Scientist: What surface does the binder cover on this YceI family protein from Flammeovirga?
Target sequence: MKHIIVATILLILGLSTRGFSQENGMSEVKFSISKVFWNVKGSFDKLNYTIQFNPEDIENAKIFGRVSIADINTSEEKRDHHLQAEEWFDSADFPEIKISSSTIKALKGNQFEGLFTITMKGVSKEKNIHFKVIDEEGIRYLESEFTLSLEDYAIGGGAASYVVGNTVTVQLKLMY
Starting 68-residue minibinder: PTEAGLREQRATLRMLRRDYPEDKAAAQARGDDADVARLDREFGFAIDLAKSLIRDDEPELREQKARQ

Predicted structure:
């Protein structure tokens, strides 16, 4: 009787946390923008991605991701609202940021370089991105850090340029 | 953050608050309603961002000084 009750409780608790507490798991995408004395940091609350990557079979690799601008989180609700506007992400017309891989090659050790297409605010740009794959305790992670230019995507400018820099640093860790 | 950096941040906020009504008044005098709307959005964002970042930095600096 005790064991049946414990199993029932765990099942109920598992169902009640399933939809929200595990959206990204341990995966995260963070960004930062620094301008001399100013630092803006953020993340995306929901990540949608597919990583088909085996270091021993790079030719069949497929890496794809997307995030909704509505899920942007800079820890300030009023700021997150401002980022929806047309001079920023213009989420009414361009609700998502997308990334997809094409050619990937091995570097030293667990490091790789891929050509990725990043589509943001209707602009598509190709970028060579370094990443590494780490296997810890049976969990595989893709990790990367790279930079983007807001000007390349017609984002920002004007009065905000006194506070917001042009270079965005992206740091990601994706479990797959 | 540093005391010098915080002073520069506050100076920037004062400049934004000064320039916004001047630029807006100029656009209004031209009858340029689209430019008024753009200025409201751009300065609104810049001022709110500067205020929130200064607000976050002030307690961090006080905490750093208290540990010295």
């Amino acid at each position: 009787m005790k064991h049946i009750i414990v199993a029932t409780i765990l099942l109920i608790l598992g169902l009640s946390t399933r939809g929200f507490s595990q959206e990204n798991g341990m995966s995260e995408v963070k960004f930062s923008i620094s301008k001399v004395f100013w630092n803006v940091k953020g993340s995306f609350d929901k990540l949608n991605y597919t990583i088909q990557f085996n270091p021993e079979d790079i030719e069949n690799a497929k890496i794809f991701g997307r995030v909704s601008i509505a899920d942007i989180n800079t820890s300030e609700e009023k700021r997150d609202h401002h980022l929806q506007a047309e001079e920023w992400f213009d989420s009414a017309d361009f609700p998502e940021i997308k990334i997809s891989s094409s050619t990937i090659k091995a570097l030293k050790g667990n490091q790789f370089e891929g050509l990725f297409t990043i589509t943001m605010k209707g602009v598509s740009k190709e970028k060579n991105i370094h990443f590494k794959v780490i296997d810890e305790e049976g969990i595989r992670y893709l990790e990367s850090e790279f930079t983007l230019s807001l000007e390349d995507y017609a984002i920002g400018g004007g009065a905000a340029s006194y506070v917001v820099g042009n270079t965005v640093t992206v740091q990601l860790k994706l479990m797959y | 953050p540093t005391e010098a950096g915080l002073r520069e941040q506050r100076a920037t906020l004062r400049m934004l608050r000064r320039d916004y009504p001047e630029d807006k008044a100029a656009a209004q005098a031209r009858g340029d309603d689209a430019d008024v709307a753009r200025l409201d959005r751009e300065f609104g964002f810049a001022i709110d961002l500067a205020k929130s970042l200064i607000r976050d930095d002030e307690p961090e600096l006080r905490e750093q000084k208290a540990r010295q």

Colleague: Its two helices lie across a patch with the target's F37, W38 and V40 on one side, A159, Y162 and V163 alongside, and a more polar stretch running from E76 to W88. All structures and binding changes here are computational predictions, unconfirmed by measurement. The best design so far is the template for each variant.

Scientist: In what direction, if any, would E8G with K65E move binding?

Colleague: Sharply upward, by prediction, so this becomes the template. In helix 1, E8 rests against target F37, which glycine only grazes. Position 65 has no steady contact either way. The binder also loses M15's packing on target Y162, F45's on L83 and R55's salt bridge with E76, so the contacts don't explain the gain.

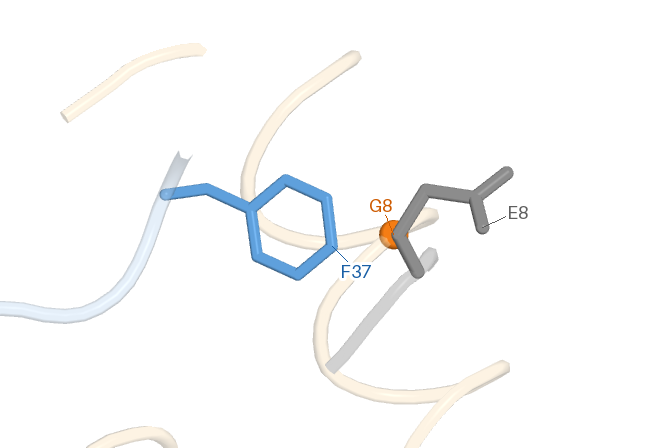
E8G beside target F37, with the old side chain gray, the new one orange and target residues blue. In every panel, a dashed line is a polar contact in that particular model; the text follows the consensus of the predictions, so the two can differ.

Scientist: Give a verdict on L16T, R38Q and E42L: tighter, looser or the same?

Colleague: Predicted to be much looser, with no reliable placement on the target. In the template, L16 packs against target Y162, R38 brushes E87, and E42, in helix 2, hydrogen-bonds to the backbone of A159. Threonine offers less nonpolar surface and leucine's side chain cannot hydrogen-bond, so either could contribute.

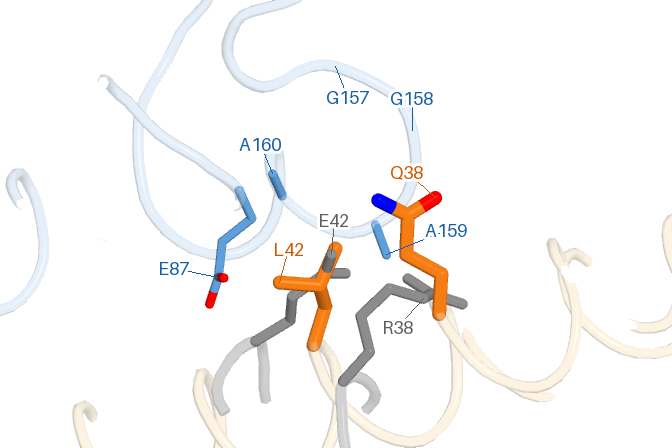
E42L and R38Q near target E87 and G157 to A160.

Scientist: Are M15Q, D23F and A29R likely to hurt the interaction?

Colleague: No, they are predicted to help, and all three join the template. Q15 lies against target Y162, which methionine only skimmed. F23 reaches the edge of that tyrosine, and binder F43 now packs on it too. R29 has no steady contact. Fuller enclosure of the ring may explain the gain, though no replacement is isolated.

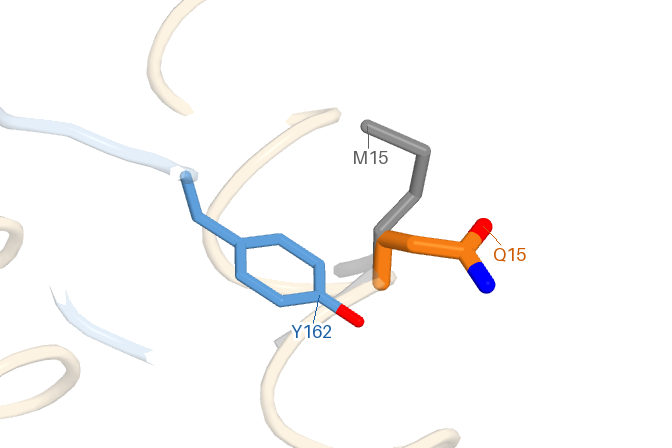
M15Q beside target Y162.

Scientist: After D19E and F23L, how well does it bind?

Colleague: Less well than before, according to the prediction. E19 keeps the aspartate's hydrogen bond and packing with target Y162, but L23 loses touch with that residue, and binder F43 no longer packs on it. The longer acid or the smaller leucine may disturb the fit around the ring.

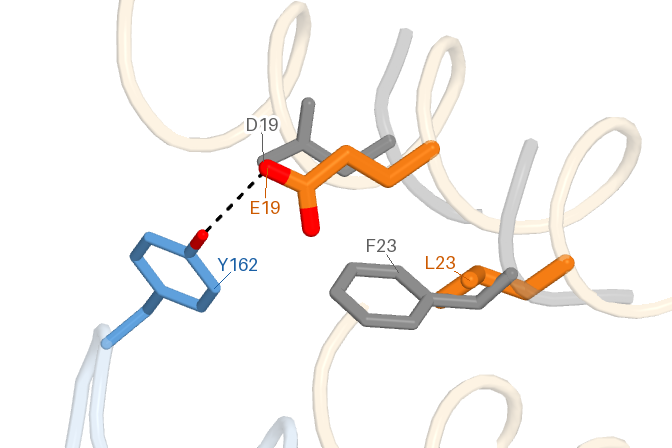
D19E and F23L around target Y162.

Scientist: Which way would E42D with F43L shift binding?

Colleague: Steeply downward in the prediction. D42 touches target A159 but lacks glutamate's backbone hydrogen bond, perhaps because it is one carbon shorter. F43 packs against both A159 and Y162, whereas leucine just grazes A159. Binder L16 and Y20 gain contacts with A159, apparently without making up the loss.

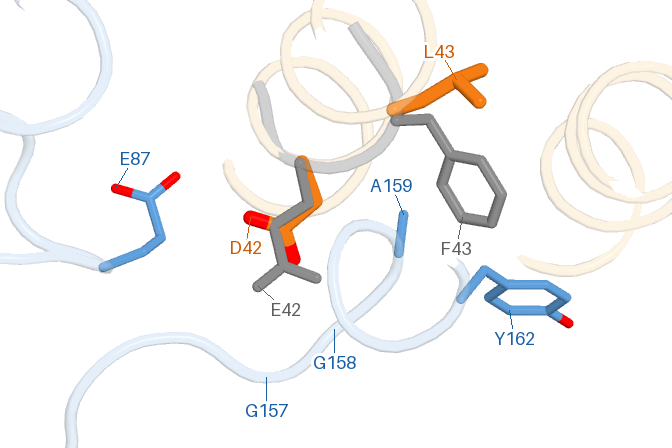
E42D and F43L near target E87, A159 and Y162.

Scientist: Tighter, looser or the same with R41M, S52V and R55Q?

Colleague: Looser, as modelled. All three sit in helix 2. Methionine gives up R41's salt bridge with target E87, valine cannot make S52's hydrogen bonds to E76 and R79, and Q55 loses a faint contact with E76. These charged target residues plausibly prefer polar partners.

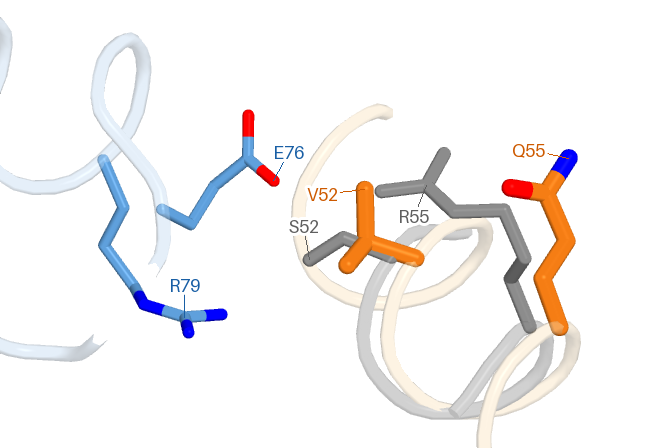
S52V and R55Q beside target E76 and R79.

Scientist: Would L16Q, E42Q and D48N harm binding?

Colleague: Yes, the predicted harm is large, and no dependable complex emerges. Glutamine puts a polar group where L16 meets the target's Y162 ring. The other amides keep the acids' shapes but remove their charge, ruling out D48's salt bridge with target K78 and possibly weakening position 42's bond to A159.

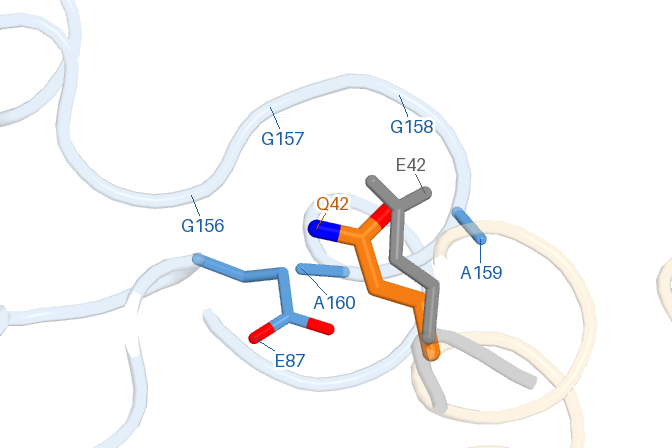
E42Q near target E87 and G156 to A160.

Scientist: How does it fare with F45V, D48A and I54L?

Colleague: It is predicted to bind less well. F45 lies against target H82 and W88, while the smaller valine reaches only H82. A48 trades the K78 salt bridge for contact with H82, and L54 barely reaches the target W38 that isoleucine packs on. Binder L53 gains contact with R79, but the other losses seem to outweigh it.

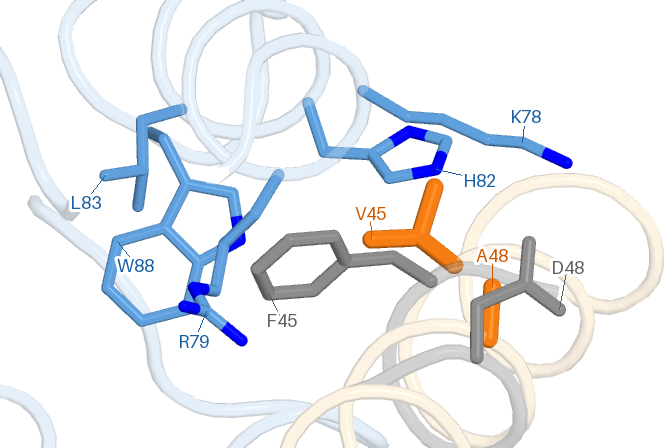
F45V and D48A among target K78, R79, H82 and W88.

Scientist: Where would G8Q, Q9M and S52Q take binding?

Colleague: Far downward, by prediction. Q8 gains packing on target F37 and W38, but M9 loses glutamine's hydrogen bond to the F37 backbone and its packing on that residue. Q52 bonds to target E76 but no longer to R79. Binder T12, A50 and I54 all come off W38, suggesting that the helices sit differently.

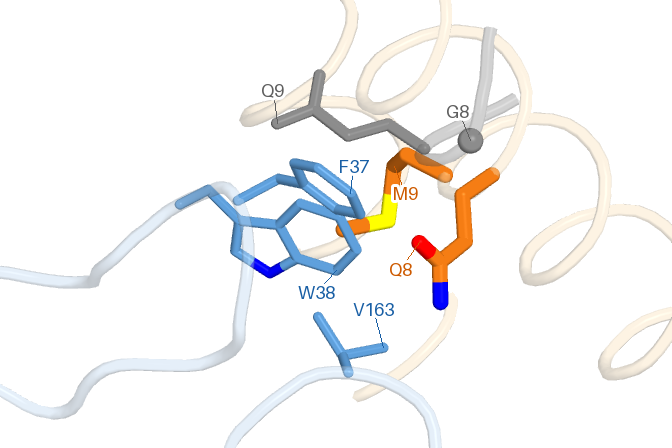
Q9M and G8Q near target F37, W38 and V163.

Scientist: What is the verdict on F23L with F45Y?

Colleague: About the same predicted binding, so the template stays. L23 again loses the light touch on target Y162. Y45 keeps H82 and exchanges W88 for A85, so another aromatic ring seems acceptable. Tolerance of F23L here points toward D19E as the earlier problem, though that remains an inference.

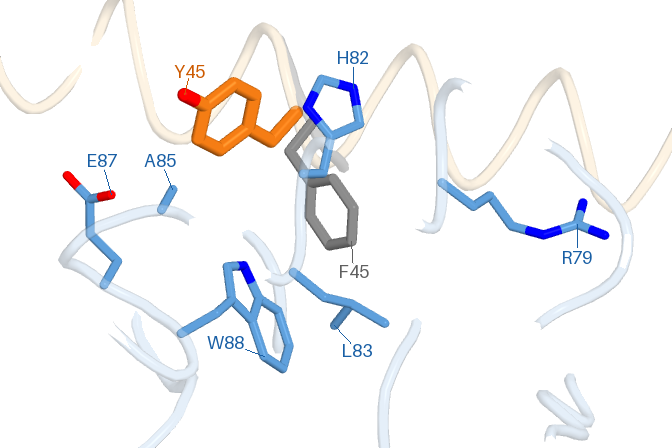
F45Y among target H82, A85 and W88.

Scientist: Is the interaction likely to suffer from E42Y and D48Y?

Colleague: Yes, it is predicted to suffer badly. Y42 rests on target E87 and loses the bond to A159. Y48 hydrogen-bonds to E76 and packs along K78 and R79, but cannot form the salt bridge. The added bulk seems a poor substitute for the acids' specific interactions.

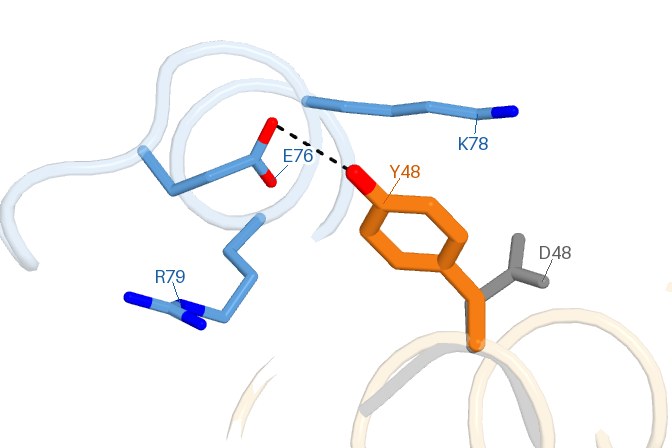
D48Y beside target E76, K78 and R79.

Scientist: How well does it bind after E42D, D48N and L49R?

Colleague: Far less well, as modelled, and its position on the target becomes uncertain. L49 normally nestles among target V40, V163 and R79. Arginine would bring a positive charge into that largely nonpolar spot, beside another arginine. The shortened acid at 42 and the neutral amide at 48 could also contribute.

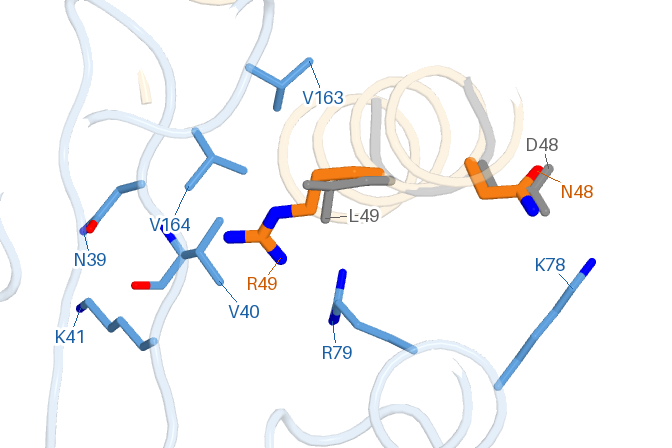
L49R and D48N near target V40, K78, R79 and V163, with the variant laid onto the earlier design's pose.

Scientist: In what direction would D19K and I54Y move binding?

Colleague: Strongly downward, as computed. K19 still lies against target Y162 but loses the hydrogen bond. Y54 has no steady contact where isoleucine meets target W38. Binder Q9 also loses its hold on F37 and W38, while T12 and F45 gain contacts elsewhere, suggesting a shifted binder.

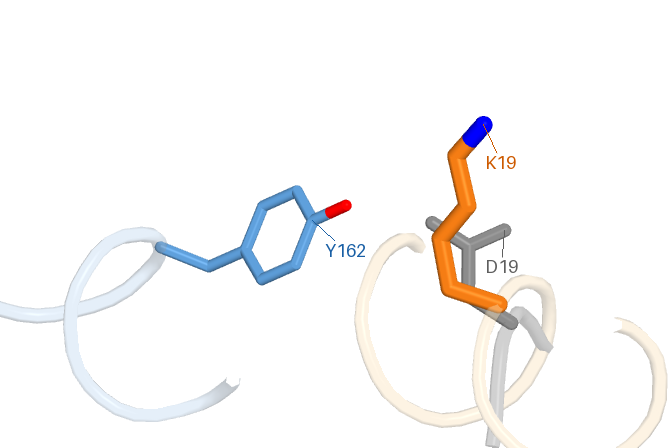
D19K beside target Y162, with the old binder laid onto the new pose.

Scientist: Is binding tighter, looser or unchanged with G5F and L53M?

Colleague: Looser, by prediction. F5 packs against target F37, which glycine hardly reaches, and M53 keeps leucine's contact with W38 while adding N39. The contacts don't explain the decline; touching more of the target need not improve a design.

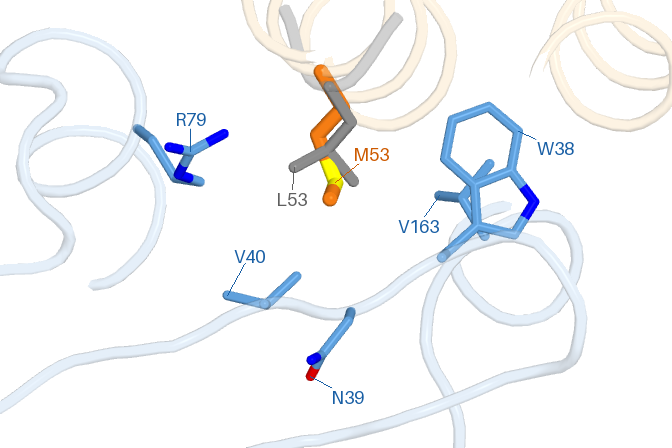
L53M near target W38, N39 and V40.

Scientist: Should Q9M with K51E hurt the interaction?

Colleague: Yes, severely in the prediction. M9 packs on target W38 and V163 but loses F37, including the backbone hydrogen bond, and binder T12 and A50 again leave W38. Position 51 has no steady contact before or after. Both Q9M variants share this pattern, suggesting that glutamine helps seat helix 1.

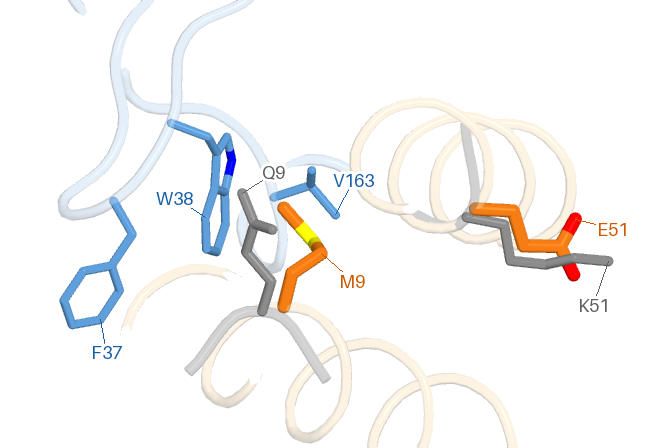
Q9M and K51E, with target F37, W38 and V163.

Scientist: What binding should we expect after L16M and R41E?

Colleague: It is expected to be about as good as before, so neither is kept. M16 retains the packing on target Y162 and adds V163. E41 loses the salt bridge with target E87, and binder E42 now sits near that like charge. Either the bridge is dispensable or methionine offsets its loss.

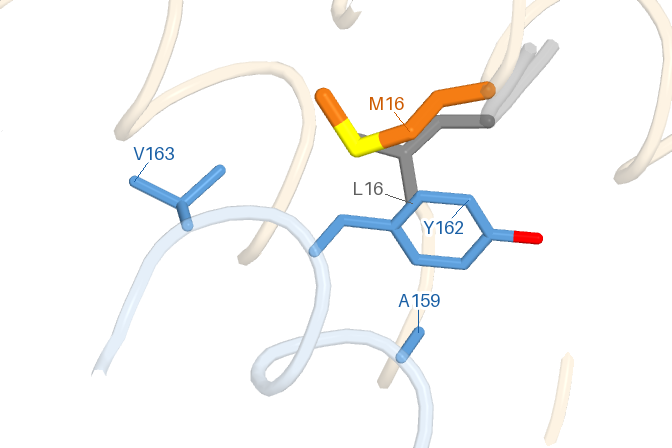
L16M among target A159, Y162 and V163.

Scientist: Would R38K and D56N move binding up or down?

Colleague: Neither; predicted binding stays about level, and the template stands. Binder K38 just brushes target E87, while N56 loses a faint contact with R79. Both positions appear peripheral. Binder S52 also loses its hydrogen bond to R79, so that bond may not be essential.

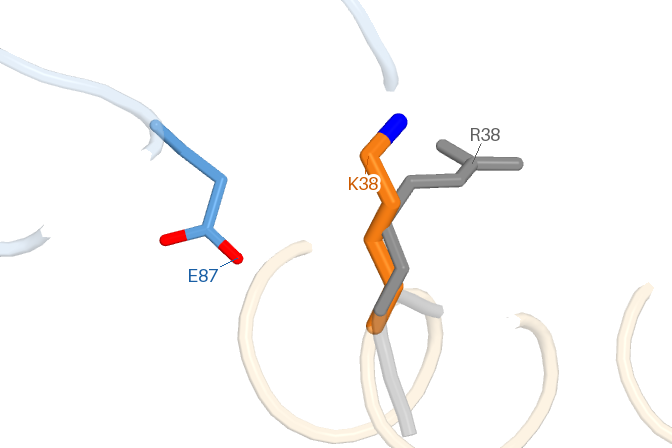
R38K beside target E87.

Scientist: Your verdict on E42F, F43R and R55K?

Colleague: Much looser by prediction, with no convincing placement. Phenylalanine cannot make E42's hydrogen bond to target A159, and arginine puts a charge where F43 packs on A159 and Y162. R55K is a conservative replacement at a marginal contact with E76, making it the least likely cause.

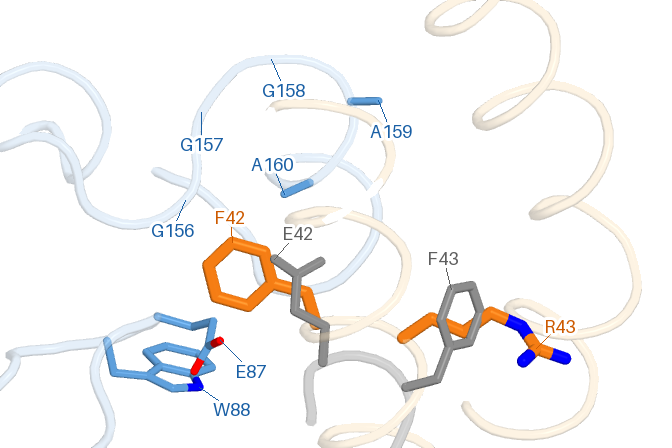
E42F and F43R near target E87, W88 and G156 to A160.

Scientist: Which design comes out best overall?

Colleague: The template carrying E8G, M15Q, D23F, A29R and K65E. It is predicted to bind far better than the start, with a confidently modelled interface.
Its sequence: PTEAGLRGQRATLRQLRRDYPEFKAAAQRRGDDADVARLDREFGFAIDLAKSLIRDDEPELREQEARQ

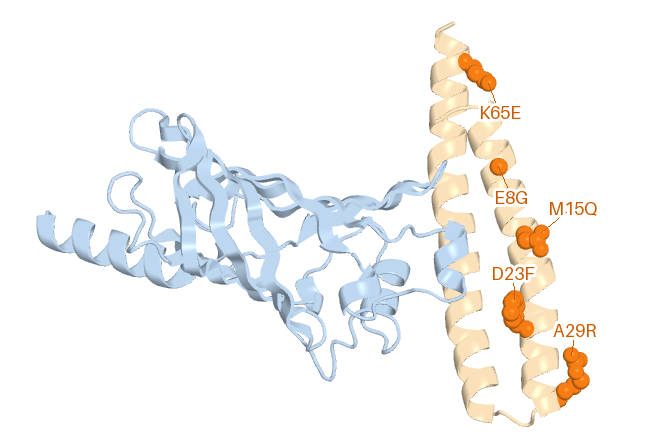
The whole final complex, with the target pale blue, the binder pale orange and side chains that differ from the start as orange spheres.

Scientist: What does this target want from a binder?

Colleague: The predictions favor close packing around two of its aromatic residues. Target W38 is covered by binder Q9, T12, A50, L53 and I54, and target Y162 by T12, Q15, L16, D19 and F43. Position 16 suits leucine or methionine, 43 phenylalanine, and 45 an aromatic ring against target H82. Position 49 suits a nonpolar side chain between target V40 and V163.

They also favor well-placed polar side chains: Q9 for the target's F37 backbone, E42 for its A159 backbone, D19 for Y162, D48 for K78 and, less certainly, S52 for E76. Every variant replacing Q9 or E42 is predicted to bind far worse, and every one replacing D19, D48 or I54 at least plainly worse, although each includes other replacements. Binder positions 23, 38, 41 and 56 appear more forgiving.

The predictions argue against trading those polar interactions for bulk, putting charge at 43 or 49, or enlarging side chains near target F37 merely to add contact.